Biochemist: The target is the putative N-acetyltransferase YjaB: MIRTYREEDIDQVLDIWLSASIKAHGFVDPEFWESKVDEMRDRYIPASETFVYECNDQVVGFYSLFEDTLAAIFVDPDLQGQGIGTTLLDDAKGRREELRLTVYRENAPSVRFYEKHGFVPLGEQVDENTGHAEIVMRYRV

The starting nanobody, numbered sequentially along its chain, is: QLQLVESGGGLVQAGGSMRLSCAASRNINFVYQGWHRQAPGKQRELVAKIDYDEIDYADSVKGRFTISRDNTKNTVYLQMNSLKVEDTAVYYCAAISSSSFLFYWGQGTQVTVSS

In silico complex, binder last:
């Protein structure tokens, strides 16, 4: 089910990242996310520790860590609501004594998801790349 | 787009001190800022980090190195004291901006500690 990312997974990971980012962030222009695909491929994924949720030889979700930061967690939009996100988050919690993340305040479903799973807010700031408010959250074992 | 530029590296004798700087080309909020290093033939390792408002250090540098931030200059510093030959490495600064997943690495600066 969950396994370490391999370089041959990159296209599936990017497809999930792009489609899920656009779906979750209706308040951000889709062109913003589209403009970052090459940076995700060439800089962000290679610099992070990534794990994939595989089902029937297809990647359907993933998460990425950098140090104690949960830098990404996404599920294929067509497969959301089936507990894949919880499984990914629980796996990430098992790899660190604490996790930090940011989430846009306007992304209410994700804020509720993290709160349900034991994350607490540390503060708020503005993501100056998009102009939208975000919440910094932390989970501790 | 956004760039991180390291400076301050060079040659120093063991027991000496050196300060590295990492300047960001734009004033933006970061949720992670850190210094990492890579010695020849070894993997890149964490040296010091600012994780939102919490500062942490690798065990090998505790008490000798200090990370600090000057938001008016968009710059993060690494003060390195009591340097050892084992501290010889290329030092990289790294940052994570926010929910947009914008990861940044500098080009690296060489620190060489001679005996």
């Amino acid at each position: 089910m969950i396994r370490t990312y391999r370089e041959e997974d990159i296209d599936q990971v990017l497809d999930i990242w792009l489609s899920a980012s656009i779906k979750a962030h209706g308040f951000v222009d889709p062109e913003f996310w589209e403009s970052k695909v090459d940076e995700m491929r060439d800089r962000y994924i290679p610099a992070s520790e990534t794990f994939v949720y595989e089902c029937n030889d297809q990647v359907v979700g993933f998460y990425s860590l950098f140090e104690d930061t949960l830098a990404a967690i996404f599920v294929d939009p067509d497969l959301q609501g089936q507990g894949i996100g919880t499984t990914l988050l629980d796996d990430a919690k098992g790899r660190r004594e604490e996790l930090r993340l940011t989430v846009y305040r306007e992304n209410a479903p994700s804020v509720r998801f993290y709160e349900k799973h034991g994350f607490v807010p540390l503060g708020e700031q503005v993501d100056e790349n998009t102009g939208h408010a975000e919440i910094v959250m932390r989970y501790r074992v | 787009q956004l760039q991180l530029v390291e400076s301050g590296g060079g040659l120093v004798q063991a027991g000496g001190s050196m300060r590295l700087s990492c300047a960001a080309s734009r004033n933006i909020n970061f949720v992670y800022q850190g210094w990492h290093r890579q010695a020849p033939g070894k993997q890149r390792e964490l040296v010091a980090k600012i994780d939102y408002d919490e500062i942490d250090y690798a065990d090998s540098v505790k008490g000798r190195f200090t990370i600090s931030r000057d938001n008016t200059k968009n710059t993060v510093y690494l003060q390195m004291n009591s340097l050892k030959v084992e501290d010889t490495a290329v030092y990289y600064c790294a940052a994570i901006s926010s929910s947009s997943f914008l990861f940044y690495w500098g080009q690296g600066t060489q620190v060489t500690v001679s005996s």

Structural biologist: Every structure and outcome here is predicted, and none is measured.

Biochemist: What happens with I28->L, N29->F and Y52->A in the binder?

Structural biologist: This variant is far less likely to bind, by the model. Originally, I28 and N29 in CDR1 touch the target's E128, Q125 and V126, while Y52 in CDR2 lies against target L122 and V136. The variant cannot be placed reliably, and no single replacement can be blamed.

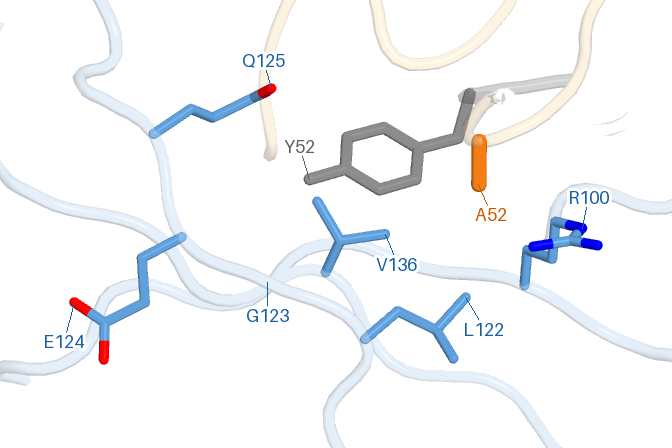
Y52->A, with the old side chain gray, the new one orange, and target residues including L122 and V136 blue. Only one of the repeated predictions is pictured each time, with dashes for its possible hydrogen bonds; the text goes by what most predictions agree on, which may be fewer bonds.

Biochemist: And N29->A, D51->W and Y52->I?

Structural biologist: They are predicted to be strongly deleterious. No dependable complex emerges. Tryptophan cannot keep D51's salt bridge to target R100, though the other replacements may matter as much.

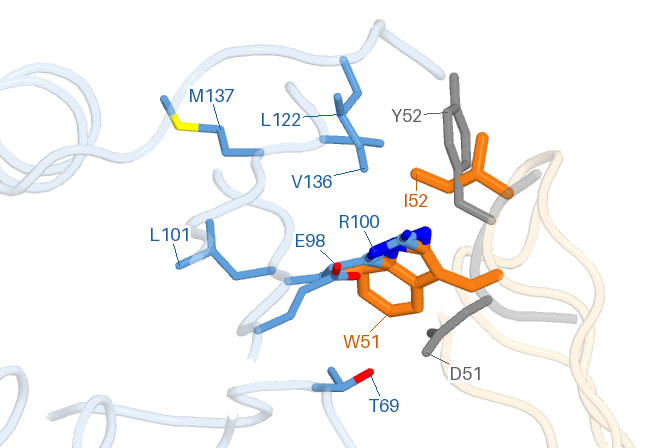
D51->W and Y52->I near target R100, L122 and V136.

Biochemist: What about F103->L, in CDR3?

Structural biologist: The variant is predicted to bind more tightly and becomes the best design so far. Leucine gives up target S48 but keeps Y44, A47 and F66. Binder A94 now reaches F66 too, and binder D53 pairs with target R100. Perhaps the smaller side chain lets the surfaces settle together.

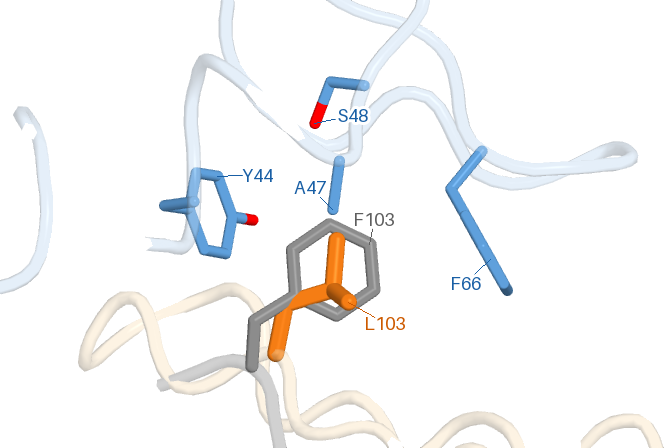
F103->L beside target Y44, A47, S48 and F66.

Biochemist: From there, Y52->W, D53->P and L103->T?

Structural biologist: The model finds binding much less likely. The arrangement is uncertain, but proline removes the charge facing target R100, and threonine offers less hydrophobic surface to target Y44, A47 and F66. Either could contribute, as could the bulkier tryptophan.

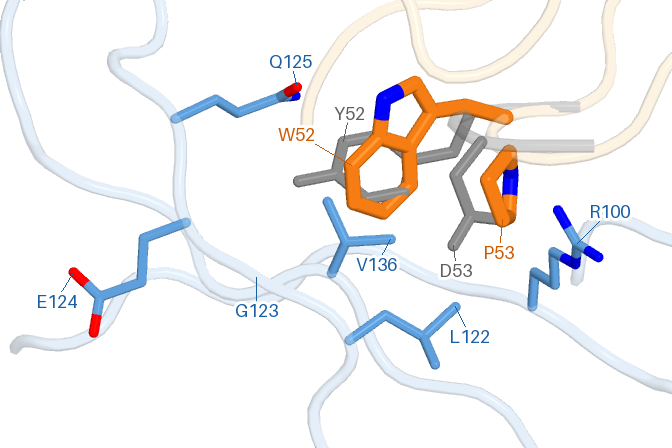
Y52->W and D53->P near target R100, L122 and V136.

Biochemist: How does S98->Y fare?

Structural biologist: It is predicted to be beneficial and is carried forward. This CDR3 serine hydrogen-bonds to target T102, whereas tyrosine rests against target F66, T69 and A71. The added packing, with new bonds to target E67, may outweigh the CDR1 contacts lost at target Q125, V126 and N129.

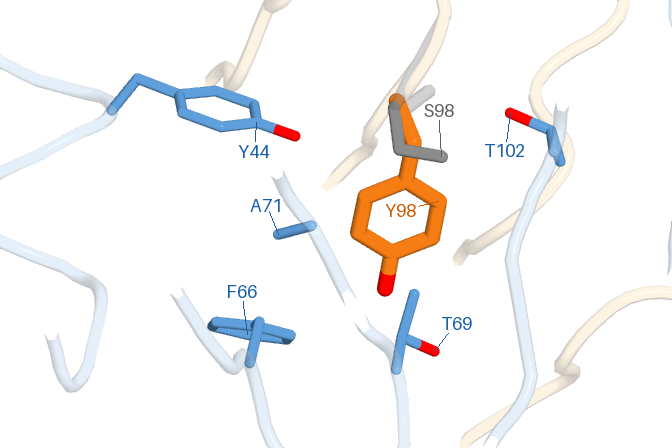
S98->Y among target F66, T69, A71 and T102.

Biochemist: And nearby, I96->L?

Structural biologist: That variant is predicted to bind far more weakly. Both side chains touch target F66. Binder Y32 and K49 lose their bonds to target E67, but the contacts do not readily explain so large a drop.

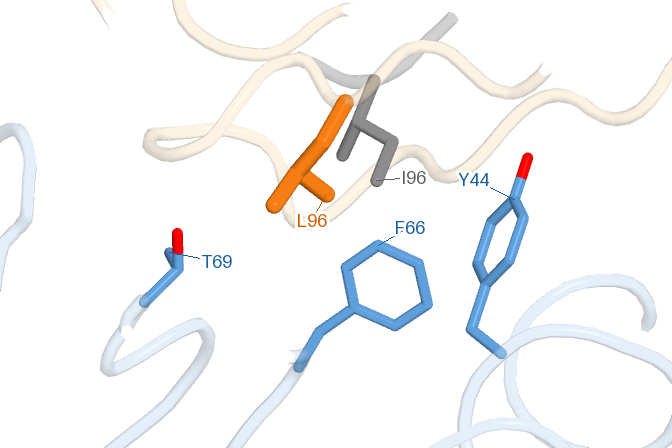
I96->L beside target Y44, F66 and T69.

Biochemist: What does S97->K do?

Structural biologist: It is predicted to be very harmful. Serine's hydrogen bonds to target D127 and N129 give way to salt bridges with E128 and E134. Those charges look well matched, so the cost may lie elsewhere, perhaps in the bonds to target E67, which again disappear.

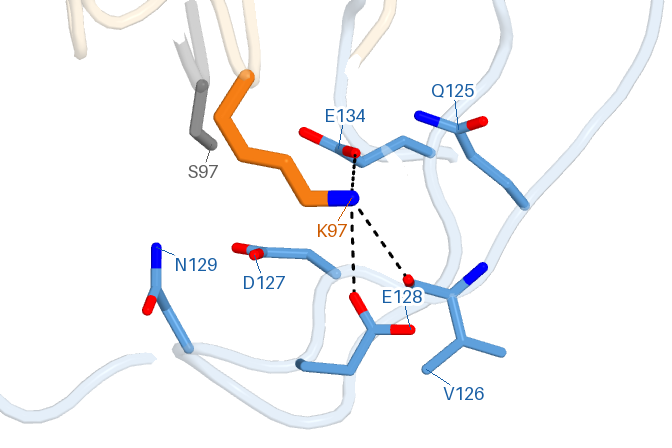
S97->K near target D127, E128, N129 and E134.

Biochemist: What of V31->L, Y98->S and F101->G?

Structural biologist: Predicted binding is much weaker. In CDR3, F101 nestles among target W17, W33, M40, Y44, A72 and F74, whereas glycine only grazes Y44 and A71. Binder L31 keeps target T102, and S98 trades tyrosine's contacts for mostly polar ones. Emptying the hydrophobic pocket is a plausible cause, though it is not isolated.

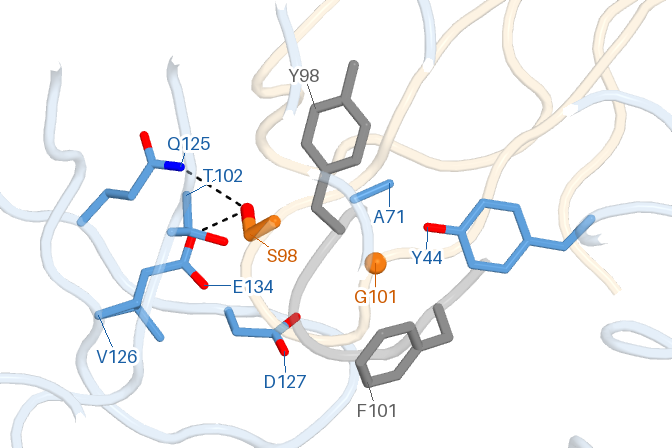
F101->G and Y98->S near target Y44, A71 and T102.

Biochemist: And S99->Y?

Structural biologist: Binding becomes far less likely, by the model. This CDR3 serine hydrogen-bonds to target T102 and E134 and touches target Y104. The variant has no trustworthy placement; a ring may simply not fit there.

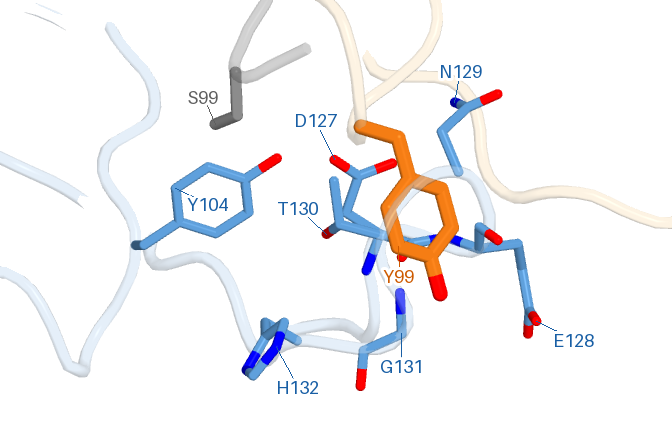
S99->Y, laid onto the earlier design's pose, near target Y104, D127 and N129.

Biochemist: What about I96->L, S97->K and Y98->S together?

Structural biologist: This variant is predicted to bind more tightly and is now the best design so far. L96 reaches target Y44 and T69 as well as F66, K97 forms salt bridges with target D127, E128 and E134, and S98 retains contact with target A71. The first two replacements are each predicted to hurt alongside Y98. Removing its bulk may give them room, or they may need each other.

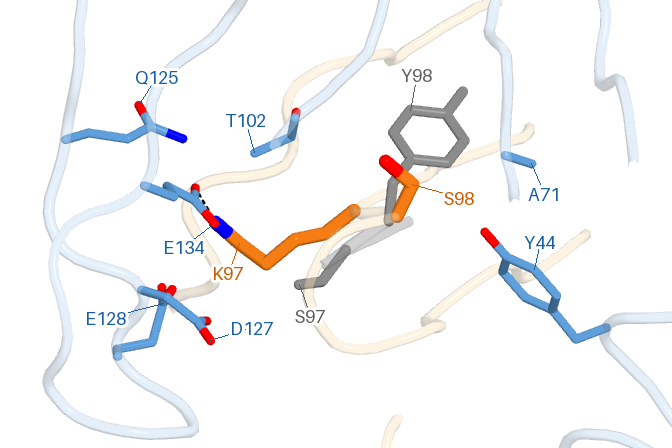
Y98->S and S97->K near target A71, D127, E128 and E134.

Biochemist: On that design, Y52->M, K97->N and S99->R?

Structural biologist: The set is predicted to be severely deleterious. No convincing binding mode appears. Methionine replaces the ring against target L122, G123 and V136, asparagine cannot keep lysine's salt bridges, and arginine may crowd the serine's site. Their effects cannot be separated.

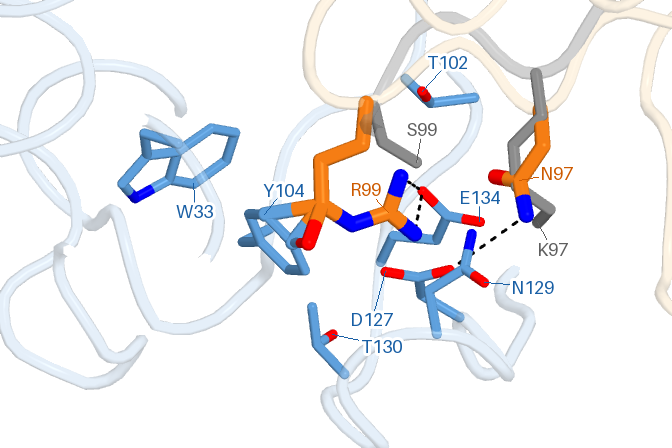
S99->R and K97->N near target T102, Y104, D127 and E134.

Biochemist: How about N29->R?

Structural biologist: It is predicted to be roughly neutral and is not kept. Asparagine's packing against target E128 goes, but the hydrogen bond survives, presumably because it uses the binder's backbone.

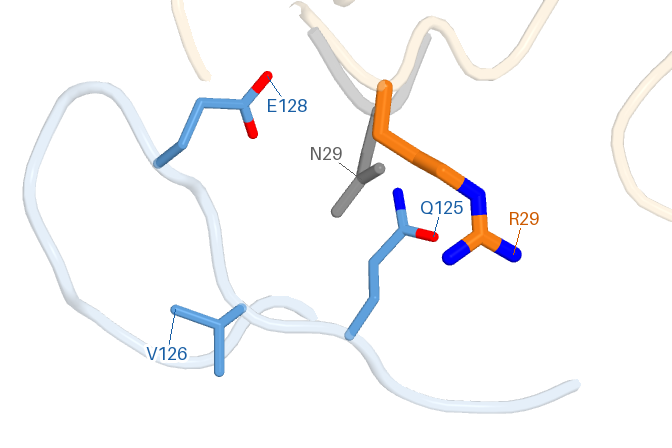
N29->R beside target Q125, V126 and E128.

Biochemist: And S99->W?

Structural biologist: The model makes this variant much less likely to bind. Serine fits against target T102 and Y104 and bonds to E134; with tryptophan, the binder's position is unresolved. Like the tyrosine result, this suggests a tight space.

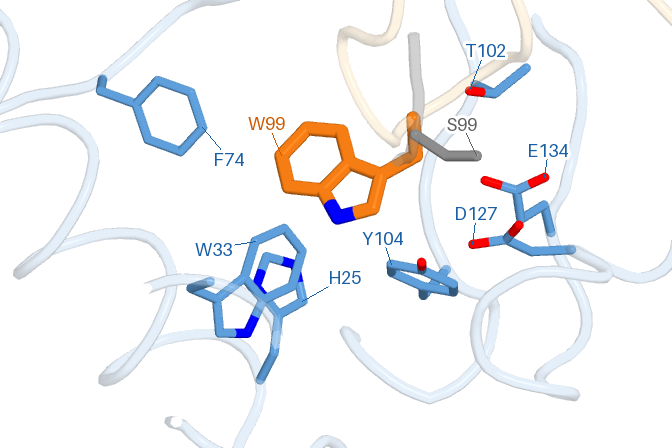
S99->W among target W33, T102, Y104 and E134.

Biochemist: What does A94->W do, at the base of CDR3?

Structural biologist: It is predicted to be harmful. Both residues touch target F66, but binder Y32 loses its contacts with target F66 and E67. The large ring may displace a useful neighbor.

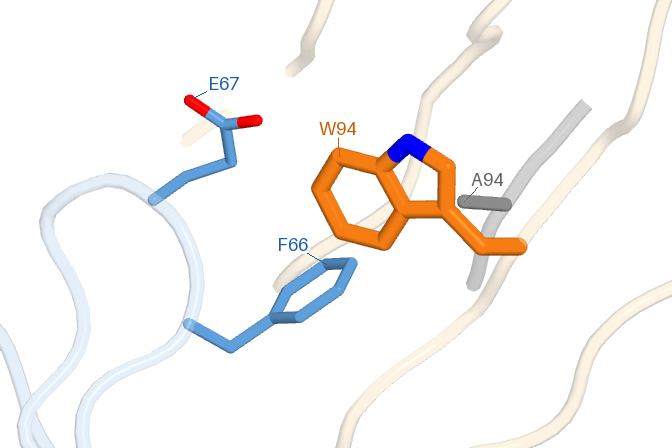
A94->W beside target F66 and E67.

Biochemist: And Y52->H, K97->H and Y104->W in the binder?

Structural biologist: Together they make binding far less likely, by the model. The complex is too uncertain to read. Mostly uncharged histidine probably suits the acidic patch less than lysine, but binder Y52's packing and binder Y104's contacts with target E39 and R43 are also at stake.

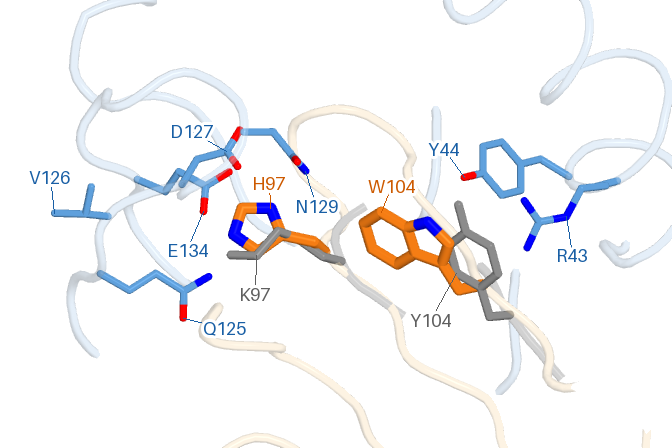
K97->H and Y104->W near target R43, D127 and E134.

Biochemist: What about L96->F?

Structural biologist: The variant is predicted to bind much more weakly. Phenylalanine keeps target Y44, F66 and T69 and adds A71, yet binder S99 and S100 lose hydrogen bonds to target Y104 and N129, respectively. The extra bulk may push the loop out of position.

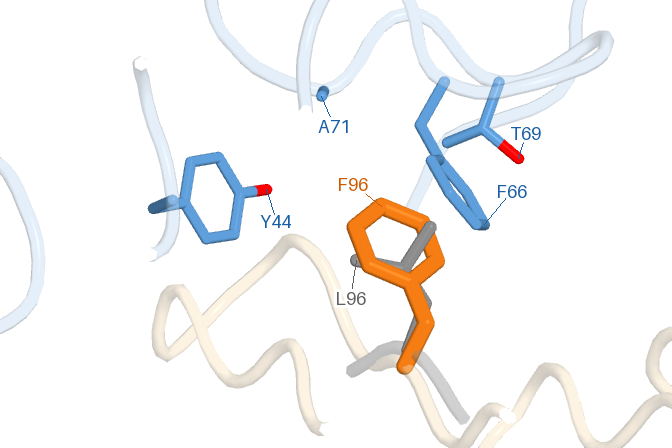
L96->F among target Y44, F66, T69 and A71.

Biochemist: Which design is best overall?

Structural biologist: The one carrying I96->L, S97->K and F103->L, with serine restored at 98. It is predicted to bind far more tightly than the start: QLQLVESGGGLVQAGGSMRLSCAASRNINFVYQGWHRQAPGKQRELVAKIDYDEIDYADSVKGRFTISRDNTKNTVYLQMNSLKVEDTAVYYCAALKSSSFLLYWGQGTQVTVSS

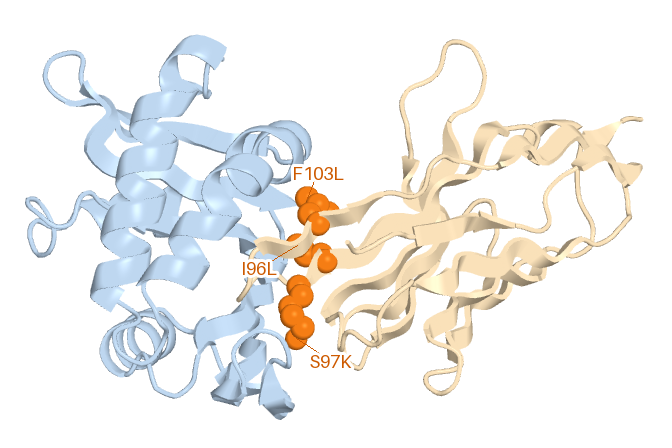
The final complex, with the target pale blue, the binder pale orange, and side chains differing from the start as orange spheres.

Biochemist: What does this target want from a binder?

Structural biologist: The predictions favor an interface led by CDR3. Leucines at 96 and 103 cover target Y44 and F66, and lysine at 97 meets target D127, E128 and E134. L96 and K97 are favored as a set with S98. Binder F101 fills a hydrophobic pocket, while position 99 appears to need a small, polar side chain. In CDR2, the favored design keeps Y52 against target L122 and V136, and acidic residues at 51, 53 and 54 around target R100, although no variant isolates their roles.

The predictions disfavor large rings at 94, 96 and 99, and combinations that strip away F101 or disturb CDR2. They also caution against judging a replacement by its new contacts alone, since its effect can depend on its neighbors.